# Substitutions in a nanobody designed against a bacterial phosphonomutase

Target phosphonomutase: MGNNEKGAIFRSLHRAGQPLALFNVWDAGSARVVADAGAVALATGSWSVAAANGFVDGEQMPRALMMEVLERIVRATDLPVTVDLESGYGERPEDVAETIAMSIRAGAIGCNLEDSFPSTGELRDVDEAAARIAAARQAADRAGVDYFINARTDVFFKAATETHDERLLDATLARARAYAAAGADGLFVPGLRSPALIRALTAASPLPVNVMRVAETPTLAELAEYGVARISHGPYPYLQAMKTLAALVKQGG

Starting nanobody (VHH): QVQLQESGGGLVQAGDSLRLSCAASGRTFSDLDMGWFRQAPGKEREFVAASFSTDYYRDSVKGRFTISRNNAKNTVYLQMNSLKPEDTAVYYCVAIDVTRPAGTNGLTVEMYWGQGTQVTVSS

Predicted complex (target, then binder):
């Protein structure tokens, strides 16, 4: 299956109310395991890839090394693969464009691109973040790939859960509109958990909404009912695998 | 099973318009994501346009091509305006069927192709 076919498939999997569940992989082995378990697409998460390779998150892993890991994941499967590009590895929109082009050469058909600075976690201005998404869009179009840009906004992620409210929702929707106009294909809102706020977001968002599932609630069925199109699991699969390995060592010793 | 039949291709001059049609059968049409790919001689097949919850276009055709569908007629269309020689290709209708098997959170996906219709744009 060629990359353009994979791109079309991946786009079709984003259905409000019929969410795509994605699990982050970190190497060829985990990619094969998740694919064999019946996944229809794969994702990487920067935290898990960094940890698996001896780095901390926050763009500390060299970009070239991350792309080598990505290439090995893509070679391990015939499934569409989307990559977590963090903030895009550079200060300028042109740096983001280069990172997108590198990911396409490695065989990815989509990415997460976040609107926070990797060093501080502070949010970029809306216009700055939108310009970076526009550069990513232009780079993908020049490469001729149907490339899914999942714009991650950290508005809720940075705020304590008890402070989540309609003001943060309005800020998120303003970003969503700007990112959609800049060429984003999806909106990823980690940290958002309130059923009422998720429903309001999916009802008003110009983009398919991706949330990160933590703990047992909301359930997959509840998120579907709220109109969610995509569900991410963060570093959780990696952490579970490492916990199991540690348990095996303790039992054998 | 889904069967797809394209029509409307032909030879035109640069600047002209064409409208491609694709009739679908064998499955409930409203459940299918419909799209168009094209393949020029010696090149890989490339995405052109898709109609799902929103319409999506390859950048080089944006503003010139419009995808539309008539669910009552089980037909998807590609209106191609301001045609250029580089638009010369065989155009393929595509249907993507994404389903969730009962009692699971997993998805399955099937991709169906038409036989293609030739579009030739002379300079």
């Amino acid at each position: 299956m060629g990359n353009n076919e994979k791109g079309a498939i991946f786009r079709s999997l984003h259905r409000a109310g019929q969410p795509l569940a994605l699990f982050n992989v970190w190497d060829a082995g985990s990619a094969r395991v998740v694919a064999d378990a019946g996944a229809v697409a794969l994702a990487t998460g920067s935290w898990s890839v960094a940890a698996a390779n001896g780095f901390v998150d926050g763009e500390q892993m060299p970009r070239a090394l991350m792309m080598e890991v990505l290439e090995r994941i893509v070679r391990a499967t015939d499934l569409p693969v989307t990559v977590d590009l963090e903030s895009g590895y550079g200060e300028r929109p042109e740096d983001v464009a280069e990172t997108i082009a590198m990911s396409i050469r490695a065989g990815a058909i989509g990415c997460n691109l976040e609107d926070s600075f990797p060093s501080t976690g502070e949010l970029r201005d809306v216009d700055e973040a939108a310009a970076r998404i526009a550069a990513a869009r232009q780079a993908a179009d020049r490469a001729g790939v149907d490339y899914f840009i999942n714009a991650r906004t950290d508005v809720f992620f940075k705020a304590a859960t008890e402070t989540h409210d309609e003001r943060l929702l309005d800020a998120t929707l303003a970003r969503a509109r700007a990112y959609a106009a800049a060429g984003a294909d999806g909106l990823f809102v980690p940290g958002l958990r309130s059923p009422a706020l998720i429903r309001a977001l999916t009802a008003a968002s110009p983009l398919p909404v991706n949330v990160m599932r933590v703990a047992e609630t909301p359930t997959l069925a509840e998120l579907a009912e709220y109109g969610v199109a995509r569900i991410s699991h963060g570093p959780y699969p990696y952490l579970q695998a490492m916990k199991t390995l540690a348990a095996l060592v303790k039992q054998g010793g | 099973q889904v069967q797809l039949q394209e029509s409307g291709g032909g030879l035109v001059q640069a600047g002209d318009s064409l409208r491609l049609s694709c009739a679908a059968s064998g499955r409930t049409f409203s459940d299918l994501d419909m799209g168009w790919f094209r393949q020029a001689p010696g090149k890989e097949r490339e995405f052109v346009a898709a109609s799902f919850s929103t319409d999506y276009y390859r950048d080089s055709v944006k503003g010139r091509f419009t995808i539309s569908r008539n669910n009552a007629k089980n037909t998807v269309y590609l209106q191609m305006n301001s045609l250029k020689p580089e638009d010369t290709a065989v155009y393929y209708c595509v249907a993507i069927d994404v389903t969730r098997p009962a009692g699971t959170n997993g998805l399955t996906v099937e991709m169906y192709w038409g036989q293609g219709t030739q579009v030739t744009v002379s300079s």

The site centres on the target's N-terminal helix, including Ala8, Ile9 and Ser12, and extends to neighbouring loops and Leu220. The nanobody meets it with framework residues and all three complementarity-determining regions (CDRs). Numbering is sequential along each chain and follows no antibody scheme.

All structures and outcomes here are computed predictions, untested by experiment. Each mutant is made from, and compared with, the best design so far, called the baseline.

## Tyrosine 56 to phenylalanine

Tyr56, in CDR2, packs against the target's Arg11. Changing it to phenylalanine is predicted to be neutral for binding, and the baseline stands. Phe56 keeps the same contact, which suggests that the hydroxyl adds little.

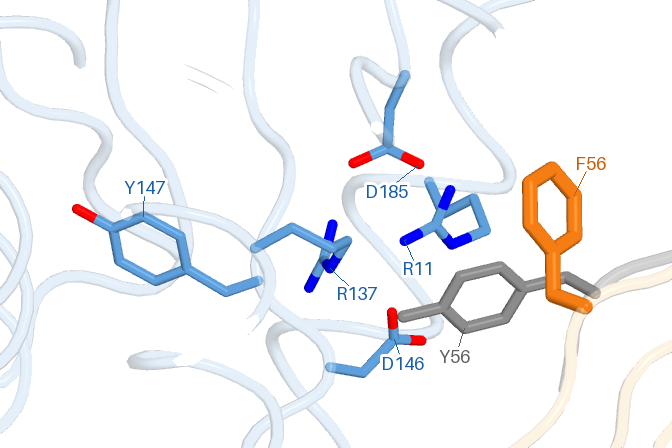
Tyrosine 56 to phenylalanine near Arg11 and Asp146, with the old side chain gray, the new one orange and target residues blue. Throughout, dashed lines are the polar contacts of just the one model drawn; the text counts only contacts that most of the models share.

## Glycine 106 to glutamine

Gly106, in CDR3, has no persistent contact with the target. The glutamine mutant is classed as affinity-enhancing in the prediction and becomes the baseline. Gln106 only grazes the target's Gly38 and Ala39. Such light contact hardly explains the gain, although replacing a flexible glycine may also steady the loop.

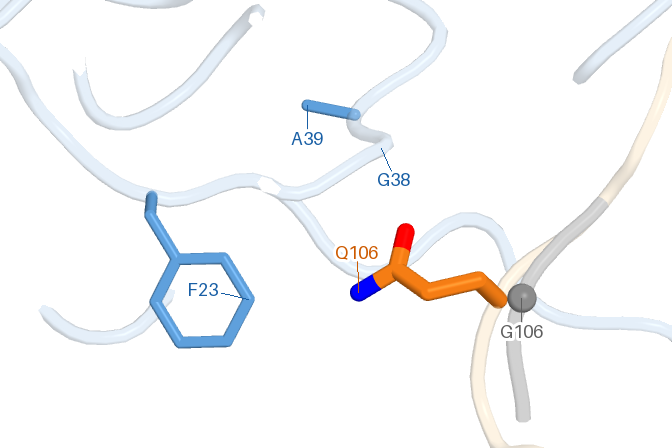
Glycine 106 to glutamine, with target residues Phe23, Gly38 and Ala39.

## Phenylalanine 52 to tyrosine

Phe52, in CDR2, rests on Arg11 and Ser12 of the target helix. Versus the baseline, a tyrosine mutant is expected to bind about equally well, and it is not adopted. Tyr52 preserves the packing and adds a hydrogen bond to the backbone of the target's Ala8, perhaps only repaying the cost of taking its hydroxyl out of water.

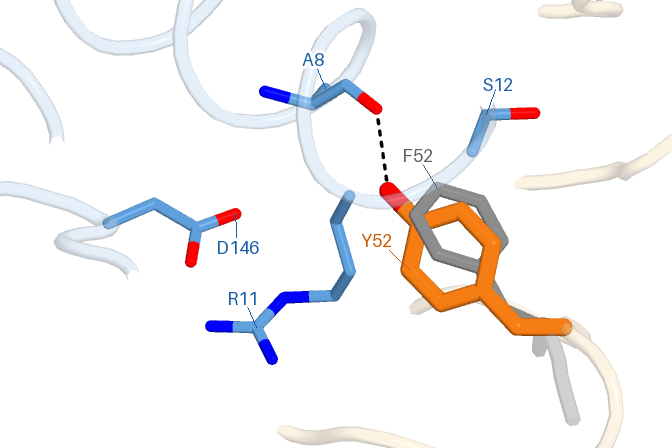
Phenylalanine 52 to tyrosine, with target residues Ala8, Arg11 and Ser12.

## Arginine 100 to valine

Arg100, in CDR3, lightly brushes the target's Gln18 and Leu220. Relative to the baseline, valine here makes the predicted interaction far weaker, so arginine stays. The mutant cannot be placed on the target with confidence. Arginine's sparse contacts do not account for so large a loss; a short, branched residue may disturb the shape of CDR3.

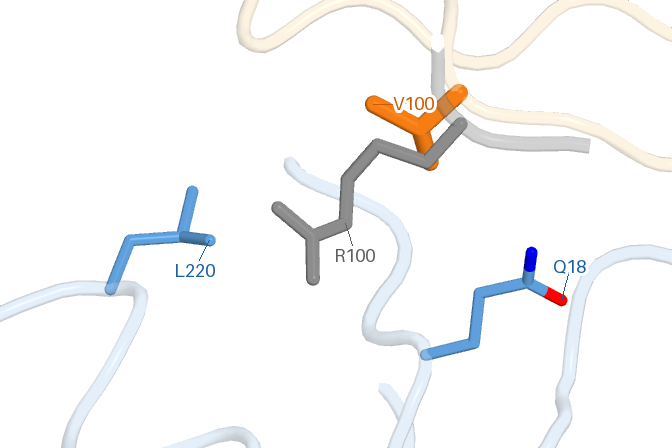
Arginine 100 to valine, laid onto the earlier design's pose, with target residues Gln18 and Leu220.

## Phenylalanine 52 to serine

This substitution removes the CDR2 ring that lies against the target's Arg11 and Ser12. Computed binding is on par with that of the baseline, which is retained. Ser52 makes only glancing contact with Arg11. Since tyrosine and serine both serve about as well as phenylalanine, this packing probably contributes little.

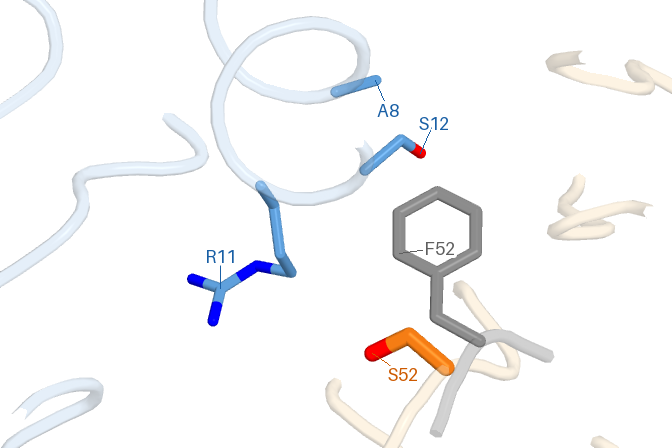
Phenylalanine 52 to serine, with target residues Ala8, Arg11 and Ser12.

## Aspartate 33 to glutamate

Asp33, in CDR1, forms a hydrogen bond with the target's Ser12 and a salt bridge with its Arg15. In the glutamate mutant, modelled recognition of the target is poorer, and the substitution is dropped. Glu33 merely packs on Ser12, and a new backbone hydrogen bond from the nanobody's Val98 to Arg15 does not compensate. The charge is unchanged, so the likely problem is that an extra methylene puts the polar group out of position.

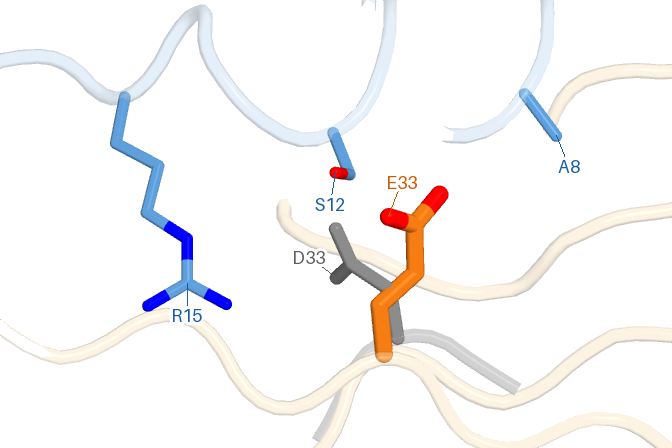
Aspartate 33 to glutamate, with target residues Ser12 and Arg15.

## Asparagine 105 to serine

Asn105, in CDR3, packs against the target's Leu220. Serine in its place is predicted to be neutral for binding and is not carried forward. The shorter side chain scarcely reaches Leu220, suggesting that asparagine gains little from meeting this nonpolar residue.

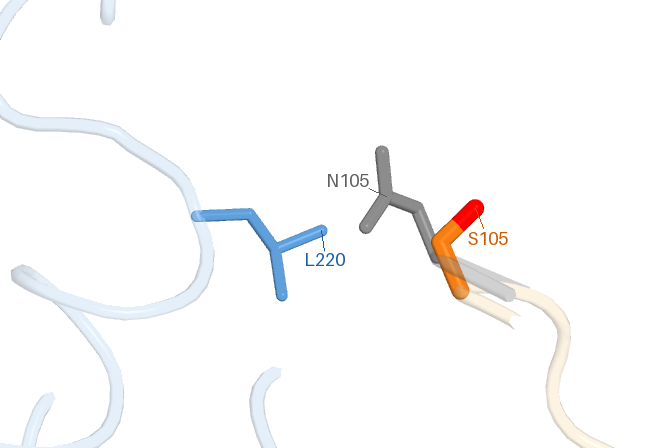
Asparagine 105 to serine, with target residue Leu220.

## Leucine 107 to isoleucine

In the baseline, Leu107 of CDR3 sits against the target's Leu13, Gln18 and Leu20. The isoleucine mutant is classed as affinity-reducing in the prediction and is set aside. Ile107 keeps Leu20 but trades the other partners for Val40, while the nanobody's Asp33 loses its hydrogen bond to Ser12. Branching closer to the backbone probably alters the fit enough to shift other parts of the interface.

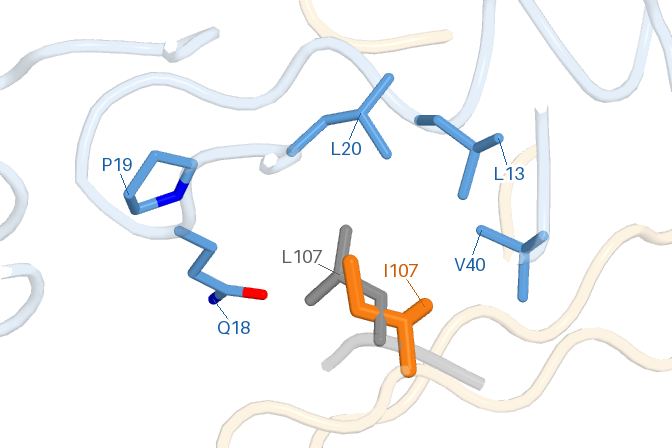
Leucine 107 to isoleucine, with target residues Leu13, Gln18, Leu20 and Val40.

## Aspartate 33 to glycine

Glycine removes the CDR1 side chain that bonds to the target's Ser12 and Arg15. This mutant is expected to bind far worse than the baseline, so aspartate remains. Gly33 is left just skimming Arg15. Elsewhere, the nanobody's Arg45 gains a salt bridge to Glu5 and its Val109 packs on Leu13, but these apparently cannot replace a polar anchor on the target helix.

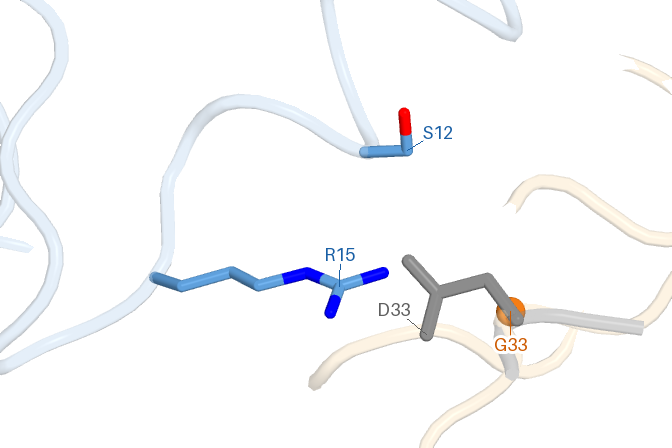
Aspartate 33 to glycine, with target residues Ser12 and Arg15.

## Asparagine 105 to tyrosine

Here a large aromatic residue replaces the CDR3 asparagine that touches the target's Leu220. The substitution makes the predicted interaction stronger, and the mutant becomes the baseline.

Tyr105 packs against the target's Ala21, Phe23, Leu220 and His233, and forms hydrogen bonds with Arg213 and His233. Its neighbours engage as well: Arg100 packs on Leu220, while Gln106 packs on Gly38 and bonds to the backbone of Ala21. Tyrosine seems to suit this pocket because its ring covers nonpolar surface while its hydroxyl can reach polar partners.

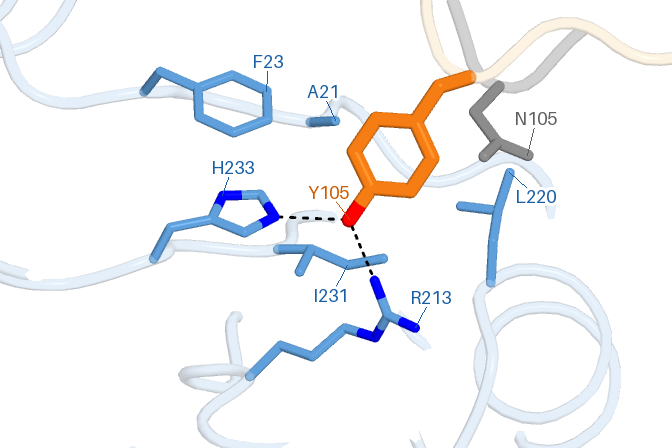
Asparagine 105 to tyrosine, with target residues Ala21, Phe23, Arg213, Leu220 and His233.

## Arginine 100 to tyrosine

Arg100 of CDR3 now packs on the target's Leu220 and forms a hydrogen bond to the backbone of Pro19. With tyrosine here, computed binding is far worse than that of the baseline, which is kept. No reliable binding arrangement emerges. Both a small and a bulky replacement fare badly, so arginine's flexible reach or positive charge may matter more than size alone.

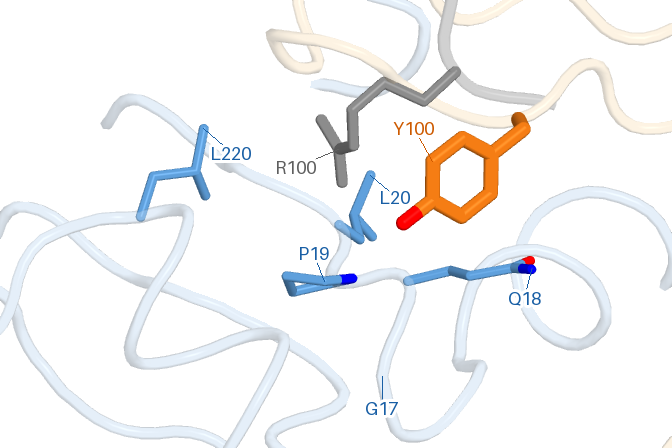
Arginine 100 to tyrosine, with target residues Gln18, Pro19 and Leu220.

## Tyrosine 105 to leucine

Tyr105 of CDR3 occupies the target pocket by Ala21, Phe23 and Leu220, bonding to Arg213 and His233. In the leucine mutant, modelled recognition is far poorer, so tyrosine stays. Leu105 contacts only Leu220. The nanobody also loses the packing of Phe52 on Ser12 and of Arg100 on Leu220, along with the bond from Gln106 to Ala21. Hydrophobicity alone appears insufficient without tyrosine's reach and hydrogen bonding.

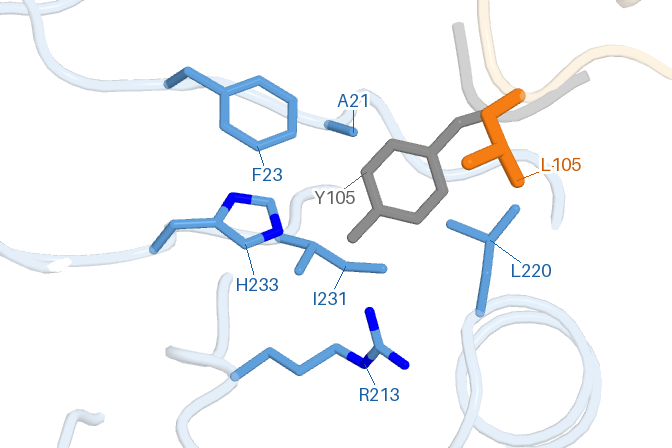
Tyrosine 105 to leucine, with target residues Phe23, Arg213, Leu220 and His233.

## Leucine 107 to arginine

This CDR3 substitution puts a charge where leucine meets the target's Leu13, Gln18 and Leu20. It is predicted to be highly unfavorable for binding and is discarded. The mutant has no dependable placement on the target, plausibly because a long, charged side chain fits poorly on this largely nonpolar patch. Together with the isoleucine result, this points to a need for both leucine's shape and its hydrophobicity.

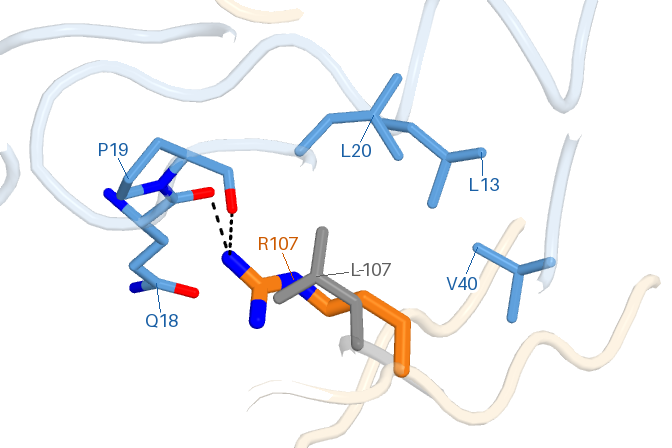
Leucine 107 to arginine, with target residues Leu13, Gln18 and Leu20.

## Aspartate 59 to glutamate

Asp59, in CDR2, touches the target's Asp141, bringing negative charges close together. The glutamate mutant is classed as affinity-neutral in the prediction, and the baseline is unchanged. Glu59 no longer packs on Asp141 but stays near it, so any repulsion presumably persists.

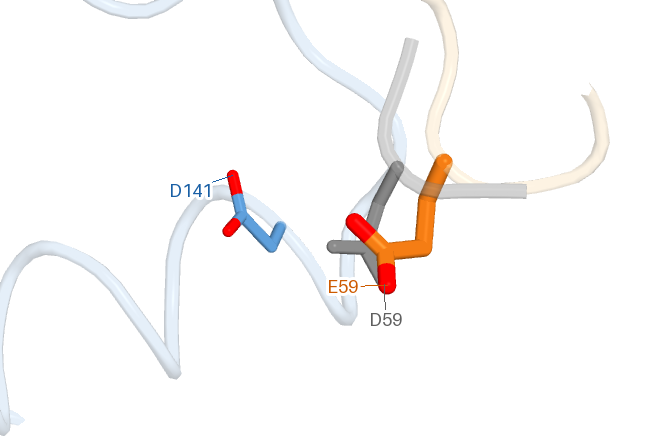
Aspartate 59 to glutamate, with target residue Asp141.

## Tyrosine 105 to aspartate

A short acid replaces the CDR3 tyrosine that packs in the target's Phe23 pocket and bonds to Arg213 and His233. The mutant is expected to bind worse than the baseline and is not kept. Asp105 touches only Leu220, probably being too short to pair with Arg213. The nanobody's Arg100 also loses Leu220, and Gln106 loses its Ala21 bond and Ala39 packing. As with leucine, removing the tyrosine seems to loosen the surrounding loop.

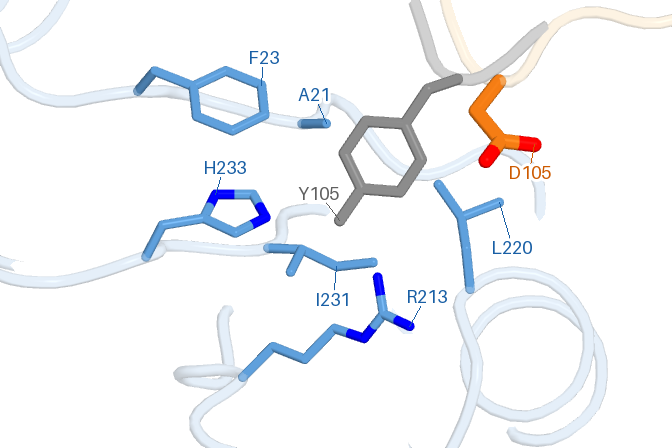
Tyrosine 105 to aspartate, with target residues Phe23, Arg213, Leu220 and His233.

## Aspartate 33 to arginine

This substitution reverses the charge of the CDR1 residue that bonds to the target's Ser12 and forms a salt bridge with Arg15. It makes the predicted interaction stronger, and the mutant becomes the baseline.

Arg33 forms hydrogen bonds with Gln18 and the backbone of Ser12, and packs along Ser12 and Arg15. These contacts apparently outweigh the nearby positive charge of Arg15 and some lost packing, by the nanobody's Val98 on Ser12 and Arg15 and by its Leu107 on Leu13. Aspartate and arginine both bond to Ser12, whereas glutamate and glycine do not, suggesting that well-placed hydrogen bonds matter more here than the sign of the charge.

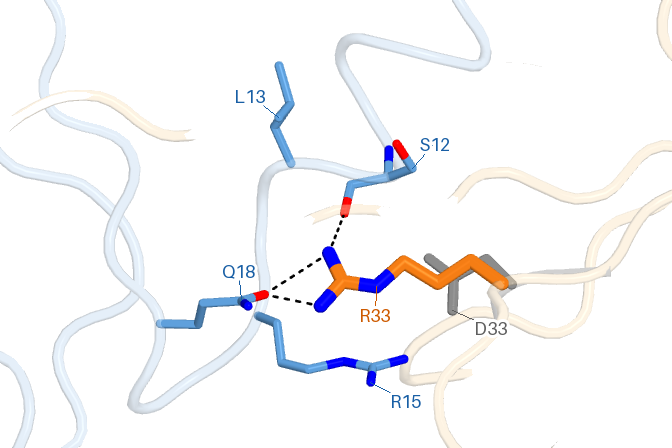
Aspartate 33 to arginine, with target residues Ser12, Arg15 and Gln18.

## The resulting design

The best design combines glycine 106 to glutamine, asparagine 105 to tyrosine and aspartate 33 to arginine. Its interface is modelled with confidence, and it is predicted to bind far better than the starting nanobody.

Final sequence: QVQLQESGGGLVQAGDSLRLSCAASGRTFSDLRMGWFRQAPGKEREFVAASFSTDYYRDSVKGRFTISRNNAKNTVYLQMNSLKPEDTAVYYCVAIDVTRPAGTYQLTVEMYWGQGTQVTVSS

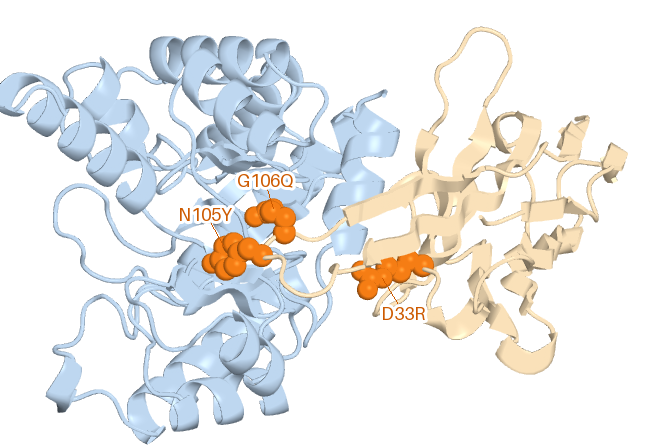
The whole final complex, with the target pale blue, the nanobody pale orange and the side chains that differ from the start as orange spheres.

## What this target asks of a binder

The predictions favor a CDR3 that engages the surface beside the target's N-terminal helix. They prefer tyrosine at 105, filling the Phe23 pocket and bonding to Arg213 and His233; glutamine over glycine at 106; leucine at 107, against Gln18 and Leu20; and arginine at 100, reaching the Pro19 backbone. At position 33 in CDR1, they favor a side chain that can bond to Ser12, with arginine the best of those tried.

The nanobody's Phe37, Ile96, Val109, Met111 and Trp113 also pack on the helix, but their preferences remain untested. CDR2 positions 52, 56 and 59 tolerate the substitutions made without a predicted gain.

The predictions argue against leucine or short polar residues in place of Tyr105, isoleucine or arginine at 107, valine or tyrosine at 100, and glycine or glutamate at 33.